# Minibinder mutations against a nucleotidyltransferase domain-containing protein

The target was a nucleotidyltransferase domain-containing protein from Alphaproteobacteria.

Target sequence: MTTGSVPPELLDAIVEYFRPLRVILFGSAARGDAGPDSDIDLLVILDDAAPPEKLTLAAGYHSRRSYHRATDVIPCRETVFRRKSRIVGTLAYTAAREGRVVYERR

Starting binder sequence: SERERVELAARLLIAILAEAKKRSDKKEEIAKAMRELLEIGESGDAKKMKDFLIENAEIFAGMESVLDIYWRYIKNPSQ

The two are predicted to dock like this:
Amino acid sequence: MTTGSVPPELLDAIVEYFRPLRVILFGSAARGDAGPDSDIDLLVILDDAAPPEKLTLAAGYHSRRSYHRATDVIPCRETVFRRKSRIVGTLAYTAAREGRVVYERR
Amino acid sequence: SERERVELAARLLIAILAEAKKRSDKKEEIAKAMRELLEIGESGDAKKMKDFLIENAEIFAGMESVLDIYWRYIKNPSQ
Repeated sequence: MTTGSVPPELLDAIVEYFRPLRVILFGSAARGDAGPDSDIDLLVILDDAAPPEKLTLAAGYHSRRSYHRATDVIPCRETVFRRKSRIVGTLAYTAAREGRVVYERR
Repeated sequence: SERERVELAARLLIAILAEAKKRSDKKEEIAKAMRELLEIGESGDAKKMKDFLIENAEIFAGMESVLDIYWRYIKNPSQ
């Protein structure tokens, strides 16, 4: 379950913090391989104008502060996502192949 | 192995910071971070690497390659 695999409170916090273009669930949860202790892996696609401090591991960590489950929230600029989604071994490539969009800005 | 991945990630991050240092006005801060990365690489401790990247986010701000290195070598070595 794509949207059912992301707690609504977590997704809402991420959307409020980043105001992203899209959020993509990927990794084991998206593939259906997740066990009870598996991470929730989220790629947060940002407008290219997003400030550099939002493009850090710390920003991802901060955006989900309330949750105890293992979660990685990783930001990426839209142009970078488009380019790297075609490069094997990149995070964007994995997300493009296996990911499911769980949020999209209107 | 986790040790080998952490060692490689540290070397890649050091190379990125060495290049960034050439054009930065935060040269000493970057040099300190490079020394810490050497120690983390020697330790082979993935948690120490993740904590380091969170604690030192400012010097990595906007560096998308850092996030790819984290994902590829630190976050999910699973396979």

All structures and binding effects described here were predicted by computation, and none was measured.

## The binder's loop and its flanking helices

Round 1 introduced Lys50→Gly/Phe60→Met/Glu64→Phe/Tyr70→Ile into the binder, and predicted affinity decreased sharply. The variant could not be placed reliably on the target. Originally, Lys50 formed a salt bridge with target Asp72, while Tyr70 hydrogen-bonded to that aspartate and lay against target Leu57 and Ile74. Glycine and isoleucine cannot supply those polar interactions, although the other mutations may also have contributed. The starting design was kept.

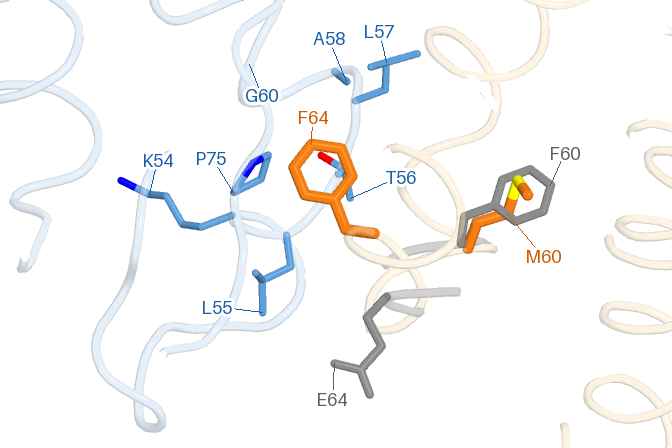
Glu64→Phe and Phe60→Met laid onto the earlier pose near target Leu55, Thr56 and Pro75, with old side chains in gray, new ones in orange and target residues in blue. The close-ups each come from a single predicted structure, whose polar contacts are dashed; the text follows the consensus of the predictions, so the two can differ.

In round 2, Ala57→Ile/Ala61→Ile came out far behind in the prediction and was discarded. These alanines, in the binder loop between helices 3 and 4, had rested against target Thr56 and Pro52, respectively. No dependable binding geometry emerged, possibly because branched side chains crowded a loop lying close to the target.

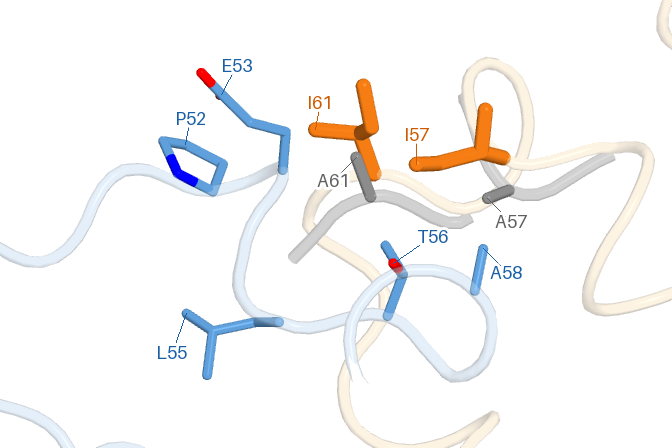
Ala61→Ile and Ala57→Ile beside target Pro52, Glu53, Thr56 and Ala58.

## The target-facing side of helix 4

Asp68→Glu, in round 3, ranked better and became the best design so far. The aspartate had formed a salt bridge with target Lys84 and a hydrogen bond to the backbone of target Leu91. Glutamate kept the hydrogen bond and exchanged the salt bridge for contact with target Thr90, while binder Trp71 gained contact with target Ile74. The extra methylene group probably allowed a closer fit while preserving the acidic tip.

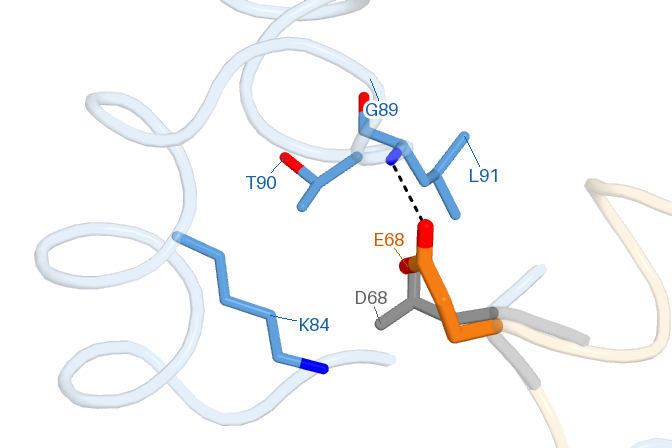
Asp68→Glu near target Lys84, Thr90 and Leu91.

Round 4 combined Glu36→Arg/Glu68→Asp, and the predicted effect was negative. Position 36, in binder helix 2, had no lasting target contact with either residue. Asp68 recovered the salt bridge with target Lys84, but both it and binder Trp71 lost contact with target Thr90. This agreed with round 3, and Glu68 stayed.

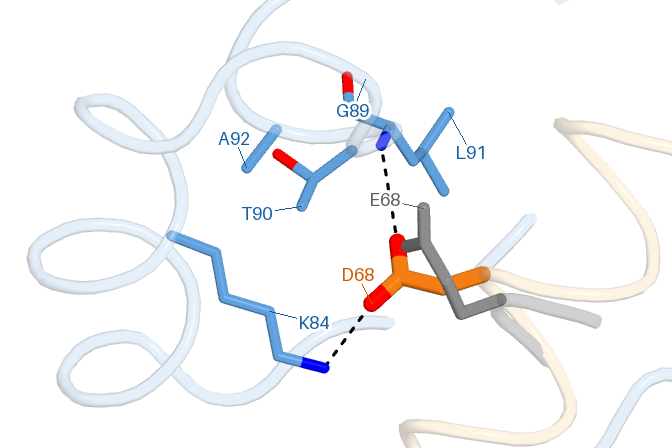
Glu68→Asp beside target Lys84, Thr90 and Leu91.

With Leu67→Val/Glu68→Asp in round 5, predicted affinity fell steeply, so neither mutation was adopted. Leu67 had spanned target Thr56, Leu57, Ile74 and Pro75, whereas valine reached only Ile74. The binder shifted, and its Gly62 lost backbone hydrogen bonds to target Pro52 and Leu55. New salt bridges, from Asp68 to target Lys84 and from binder Glu64 to target Arg83, did not compensate. The milder decline in round 4 suggested that shortening Leu67 was costly, though it was not tested alone.

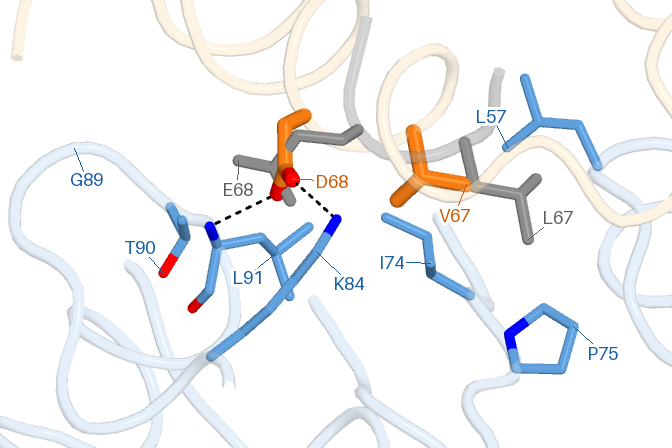
Glu68→Asp and Leu67→Val among target Leu57, Ile74, Pro75, Lys84 and Leu91.

Round 6 tested Tyr70→His alone, which ranked far worse and was rejected. Histidine still touched target Leu57 but lost the contacts with target Ile74 and Asp72, including the hydrogen bond. The salt bridge from binder Lys50 to target Asp72 also disappeared. Tyrosine appeared to suit this site because its ring covers a hydrophobic surface while its hydroxyl reaches the neighboring acid.

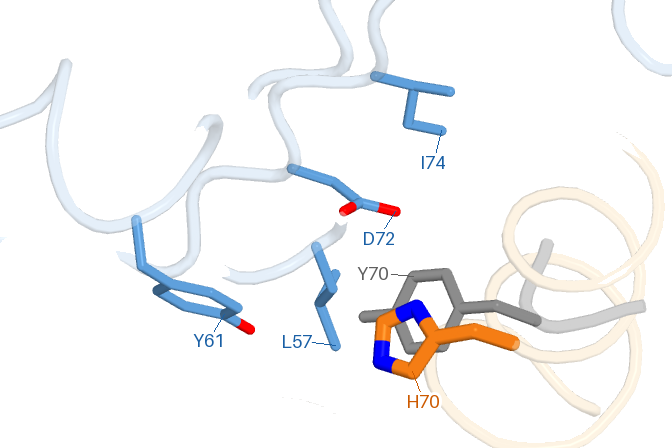
Tyr70→His near target Leu57, Asp72 and Ile74.

## Across the loop and helices 2 to 4

Round 7 brought together Leu38→Glu/Ala57→Gly/Phe60→Leu/Ser65→Glu. The variant came out ahead in the prediction, and all four mutations were carried forward. In the loop, Gly57 only grazed target Thr56 and Ala58, and Leu60 stayed as peripheral as the phenylalanine had been. Positions 38 and 65 made no persistent target contact before or after, while binder Lys75 gained packing against target Asp39. Smaller loop residues may have eased the fit, but the contacts gave no clear explanation.

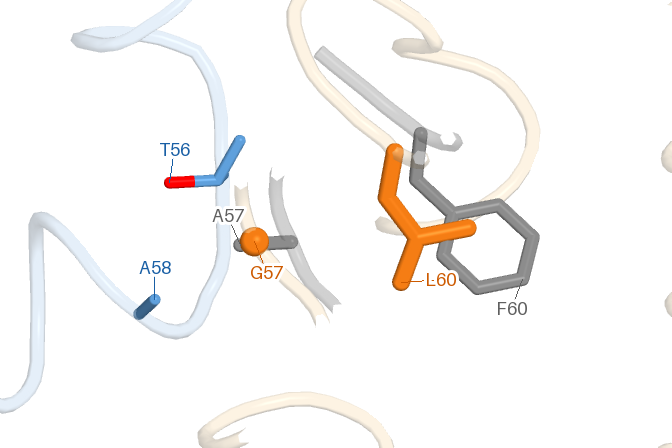
Ala57→Gly and Phe60→Leu beside target Thr56 and Ala58.

For Ile54→Ala/Glu64→Gln in round 8, the predicted effect was strongly negative, and the pair was dropped. In helix 3, Ile54 had contacted target Leu57 and Tyr61, but alanine retained only Tyr61. In helix 4, Gln64 hydrogen-bonded to the backbone of target Pro75 and Arg77 but, being neutral, lost the salt bridge Glu64 had made with Arg77. Binder Lys50 also separated from target Asp72. Either reduced hydrophobic coverage or the missing charge could have been responsible.

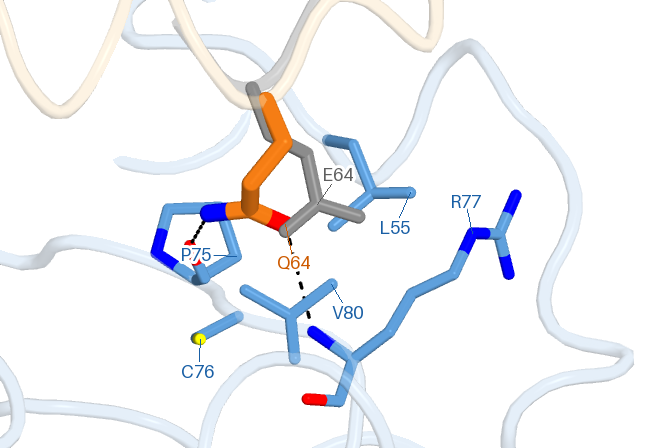
Glu64→Gln near target Pro75, Cys76, Arg77 and Val80.

Leu60→Gln/Tyr70→Trp/Arg72→His/Lys75→Ile ranked far worse in round 9 and was set aside. Its position on the target was uncertain, leaving only the former contacts to interpret. Lys75 had formed salt bridges with target Asp39, Asp41 and Asp72, which isoleucine cannot do. The variant also removed the Tyr70 hydroxyl and replaced binder Arg72, a hydrogen-bond donor to the backbone of target Gly89.

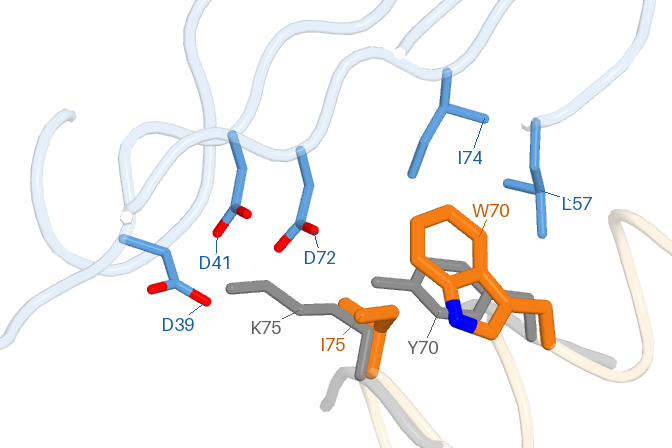
Tyr70→Trp and Lys75→Ile near target Asp39, Asp41, Leu57, Asp72 and Ile74.

In round 10, Glu42→Lys/Glu55→Lys left predicted affinity essentially unchanged and was not retained. Neither position, in binder helices 2 and 3, engaged the target consistently with either charge. Adding positive charge away from the interface thus brought no evident benefit.

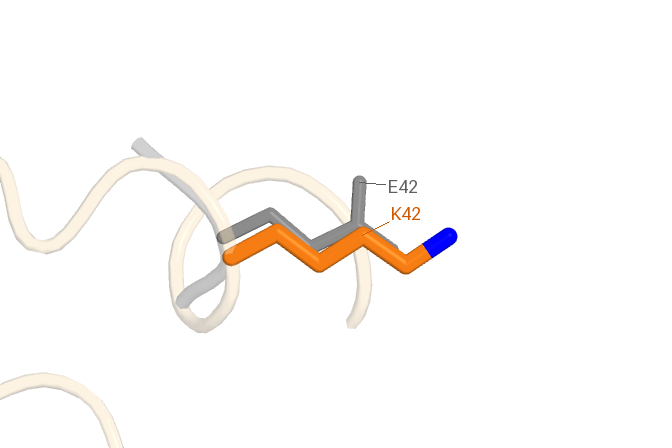
Glu42→Lys, with no target residue close enough to be drawn.

Round 11 enlarged the loop residues with Gly57→Val/Ala61→Leu, and predicted affinity decreased greatly. Val57 pressed against target Thr56 and Ala58, and Leu61 added target Glu53 to the existing Pro52 contact. However, binder Gly62 lost its backbone hydrogen bond to target Pro52, and binder Arg72 lost its bond to target Gly89. Together with round 2, this suggested that bulk here disturbs the seating of the loop. Gly57 and Ala61 were kept.

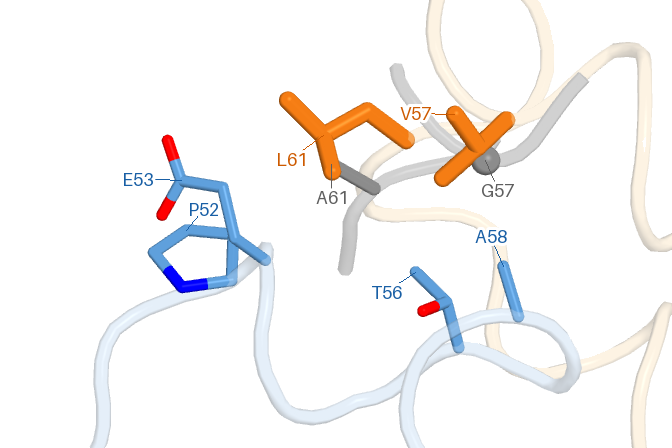
Ala61→Leu and Gly57→Val against target Pro52, Glu53, Thr56 and Ala58.

The single mutation Ile54→Ser, in round 12, came out far behind in the prediction. Serine only brushed target Leu57 and Tyr61, where isoleucine had made firm contact. Farther away, binder Glu64 lost contact with target Val80, and binder Trp71 with target Ile74. A small polar residue probably left this hydrophobic patch poorly covered, consistent with round 8. Ile54 remained.

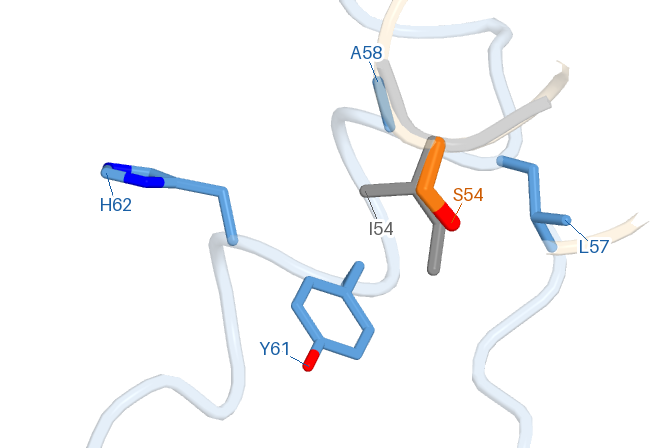
Ile54→Ser facing target Leu57, Ala58 and Tyr61.

Round 13 paired Gly62→Ile/Leu67→Tyr, with a large negative predicted effect, and was not pursued. No trustworthy model of the complex was obtained. Gly62 had brought the loop backbone within hydrogen-bonding distance of target Pro52, an approach that isoleucine might obstruct. Tyrosine may also have been too large for the space Leu67 filled between target Leu57, Ile74 and Pro75.

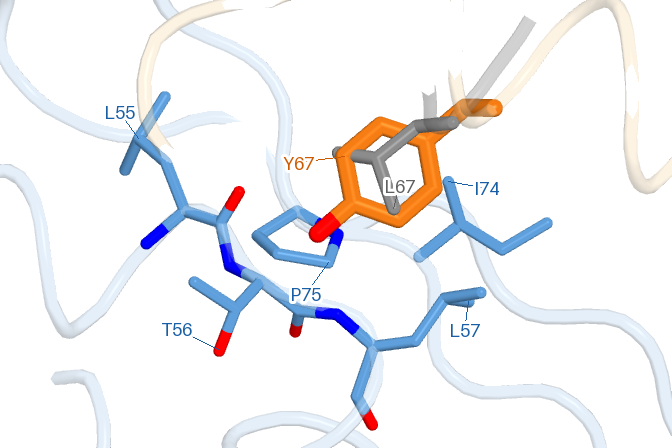
Leu67→Tyr amid target Thr56, Leu57, Ile74 and Pro75.

Leu53→Arg/Tyr70→Asn followed in round 14 and ranked far worse, leaving the best design so far unchanged. Both original residues had lain against target Leu57, one from helix 3 and the other from helix 4. The variant had no well-defined placement, plausibly because charged and polar replacements were poor partners for that leucine.

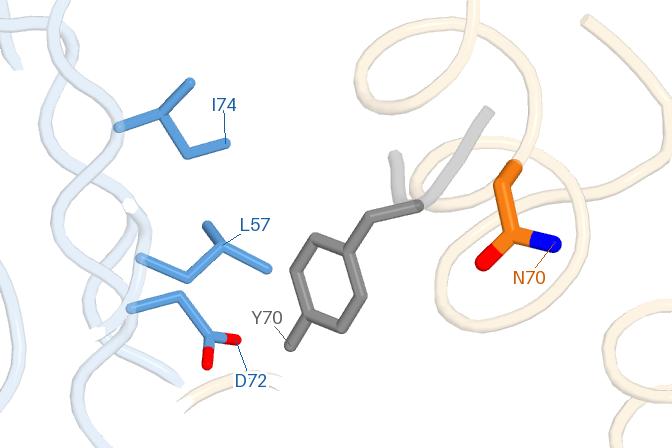
Tyr70→Asn near target Leu57, Asp72 and Ile74.

## Helix 1 and the loop after it

With Leu13→Ile/Lys26→Met in round 15, predicted affinity increased, and this variant became the best design so far. Neither position made sustained contact with the target before or after, so the contacts did not explain the gain. Binder Arg72 lost its hydrogen bond to target Gly89, suggesting that this bond was dispensable.

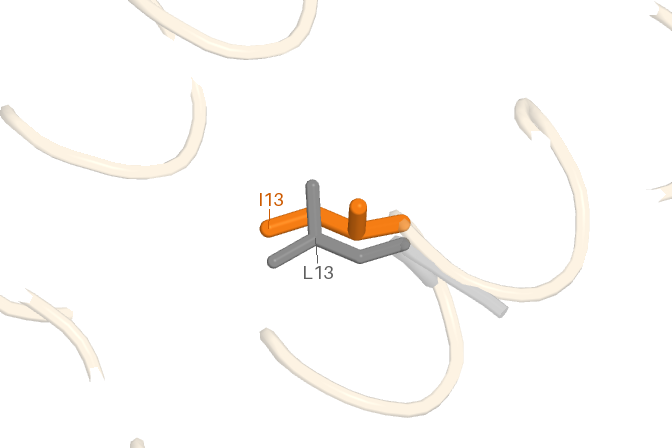
Leu13→Ile, with no target residue near enough to be shown.

## The target's aspartate cluster and neighboring surface

Round 16 introduced Lys50→Glu/Lys75→Phe, which came out behind in the prediction and was discarded. Glu50 put a negative charge beside target Asp72, where lysine had formed a salt bridge. Phe75 touched target Asp41 and Asp72 but could not replace the salt bridges to these residues and Asp39. Binder Tyr70 also lost packing against target Asp72. The result was consistent with this acidic patch favoring positive partners, although the two mutations were not separated.

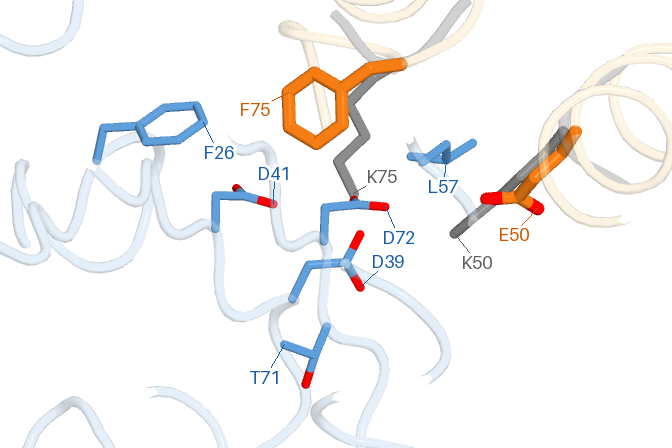
Lys75→Phe and Lys50→Glu around target Asp39, Asp41 and Asp72.

In round 17, Lys47→Arg/Ile54→Val/Glu68→Asp/Tyr70→His lowered predicted affinity substantially and was rejected. Position 47 remained without regular target contact, and Asp68 preserved the interactions with target Thr90 and Leu91. Val54, however, lost target Leu57, and His70 only skimmed that leucine while losing target Asp72 and Ile74. Round 6 had shown that His70 alone could cause a large decline.

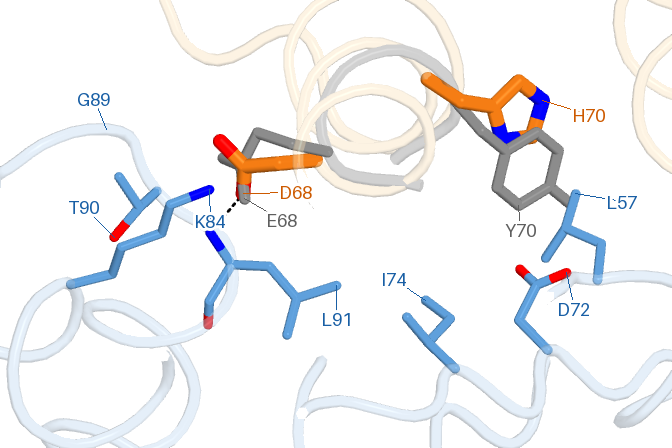
Glu68→Asp and Tyr70→His near target Leu57, Asp72, Ile74, Thr90 and Leu91.

Leu53→Pro/Tyr70→Lys ranked far worse in round 18 and was also dropped. The model gave no credible arrangement of the two proteins. Proline may have distorted helix 3 where Leu53 had met target Leu57. Lysine could in principle pair with target Asp72, but it lacks the ring with which Tyr70 covered target Leu57 and Ile74.

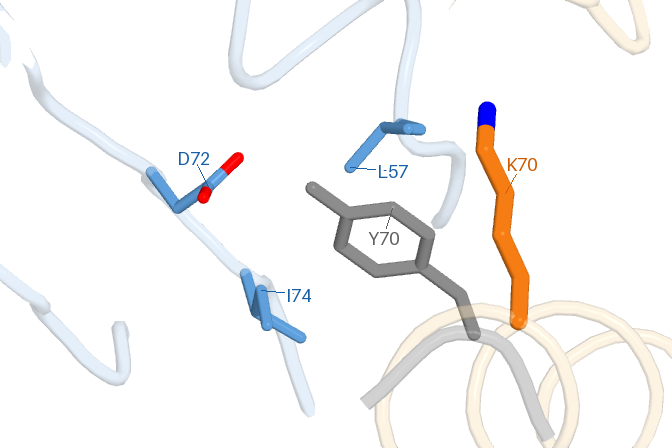
Tyr70→Lys laid onto the earlier pose beside target Leu57, Asp72 and Ile74.

Round 19 tested Glu64→Tyr, and the predicted effect was negative, so glutamate was retained. Glu64 had touched target Leu55 and Val80 and held target Arg77 through both a salt bridge and a backbone hydrogen bond. Tyrosine lay against target Cys76, Val80 and Lys84 but gave up Arg77, and binder Tyr70 lost contact with target Ile74. Aromatic packing apparently did not make up for the lost polar interactions.

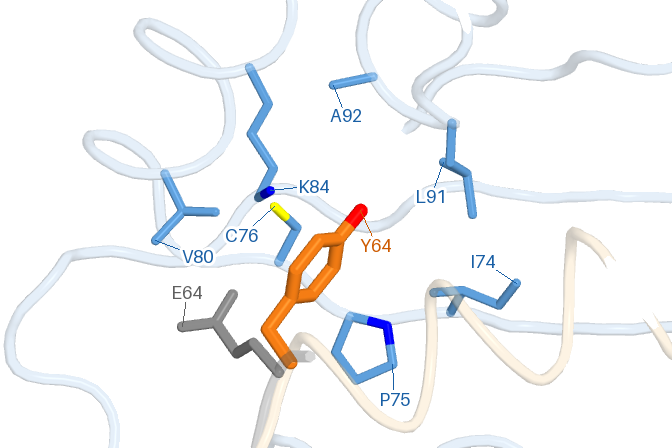
Glu64→Tyr near target Cys76, Val80 and Lys84.

## The complete interface

The best design overall came from round 15 and carried Leu13→Ile/Lys26→Met/Leu38→Glu/Ala57→Gly/Phe60→Leu/Ser65→Glu/Asp68→Glu. It ranked far better than the starting design, and its interface was predicted with confidence.

Final binder sequence: SERERVELAARLIIAILAEAKKRSDMKEEIAKAMRELEEIGESGDAKKMKDFLIENGEILAGMEEVLEIYWRYIKNPSQ

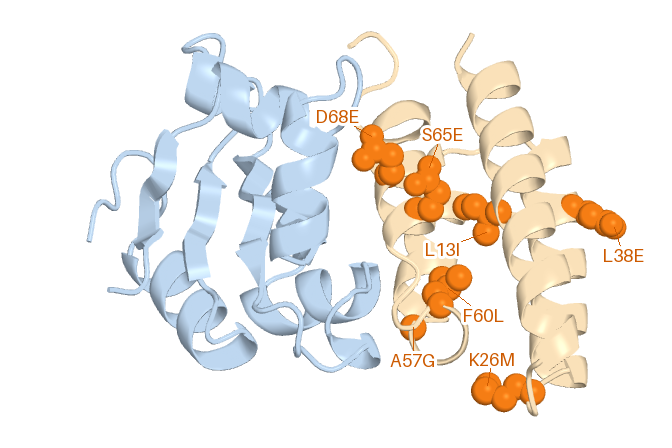
The final complex, with the target in pale blue, the binder in pale orange and side chains that differ from the start as orange spheres.

## What the target wants from a binder

The predictions favored a hydrophobic center around target Leu57, Tyr61 and Ile74, covered by binder Leu53, Ile54, Leu67 and Tyr70. Single mutations supported a substantial hydrophobic side chain at 54 and, at 70, a ring whose hydroxyl reaches target Asp72. Binder Trp71, never mutated, extended this surface across target Phe26, Ile74, Thr90, Leu91 and Thr94.

Around that center, the predictions favored complementary charges. Binder Lys50 and Lys75 met the target's aspartate cluster, and binder Glu64 paired with target Arg77. At binder position 68, glutamate was preferred to aspartate, touching target Thr90 while bonding to the Leu91 backbone. Binder Glu65 formed a salt bridge with target Lys84 in the final model, although its contribution was not isolated.

In the loop, the predictions favored small residues at binder positions 57, 61 and 62, with the Gly62 backbone bonded to target Pro52. They argued against adding bulk there, shrinking or polarizing the hydrophobic center, and removing the charges that face the target, even where a replacement offered new contacts.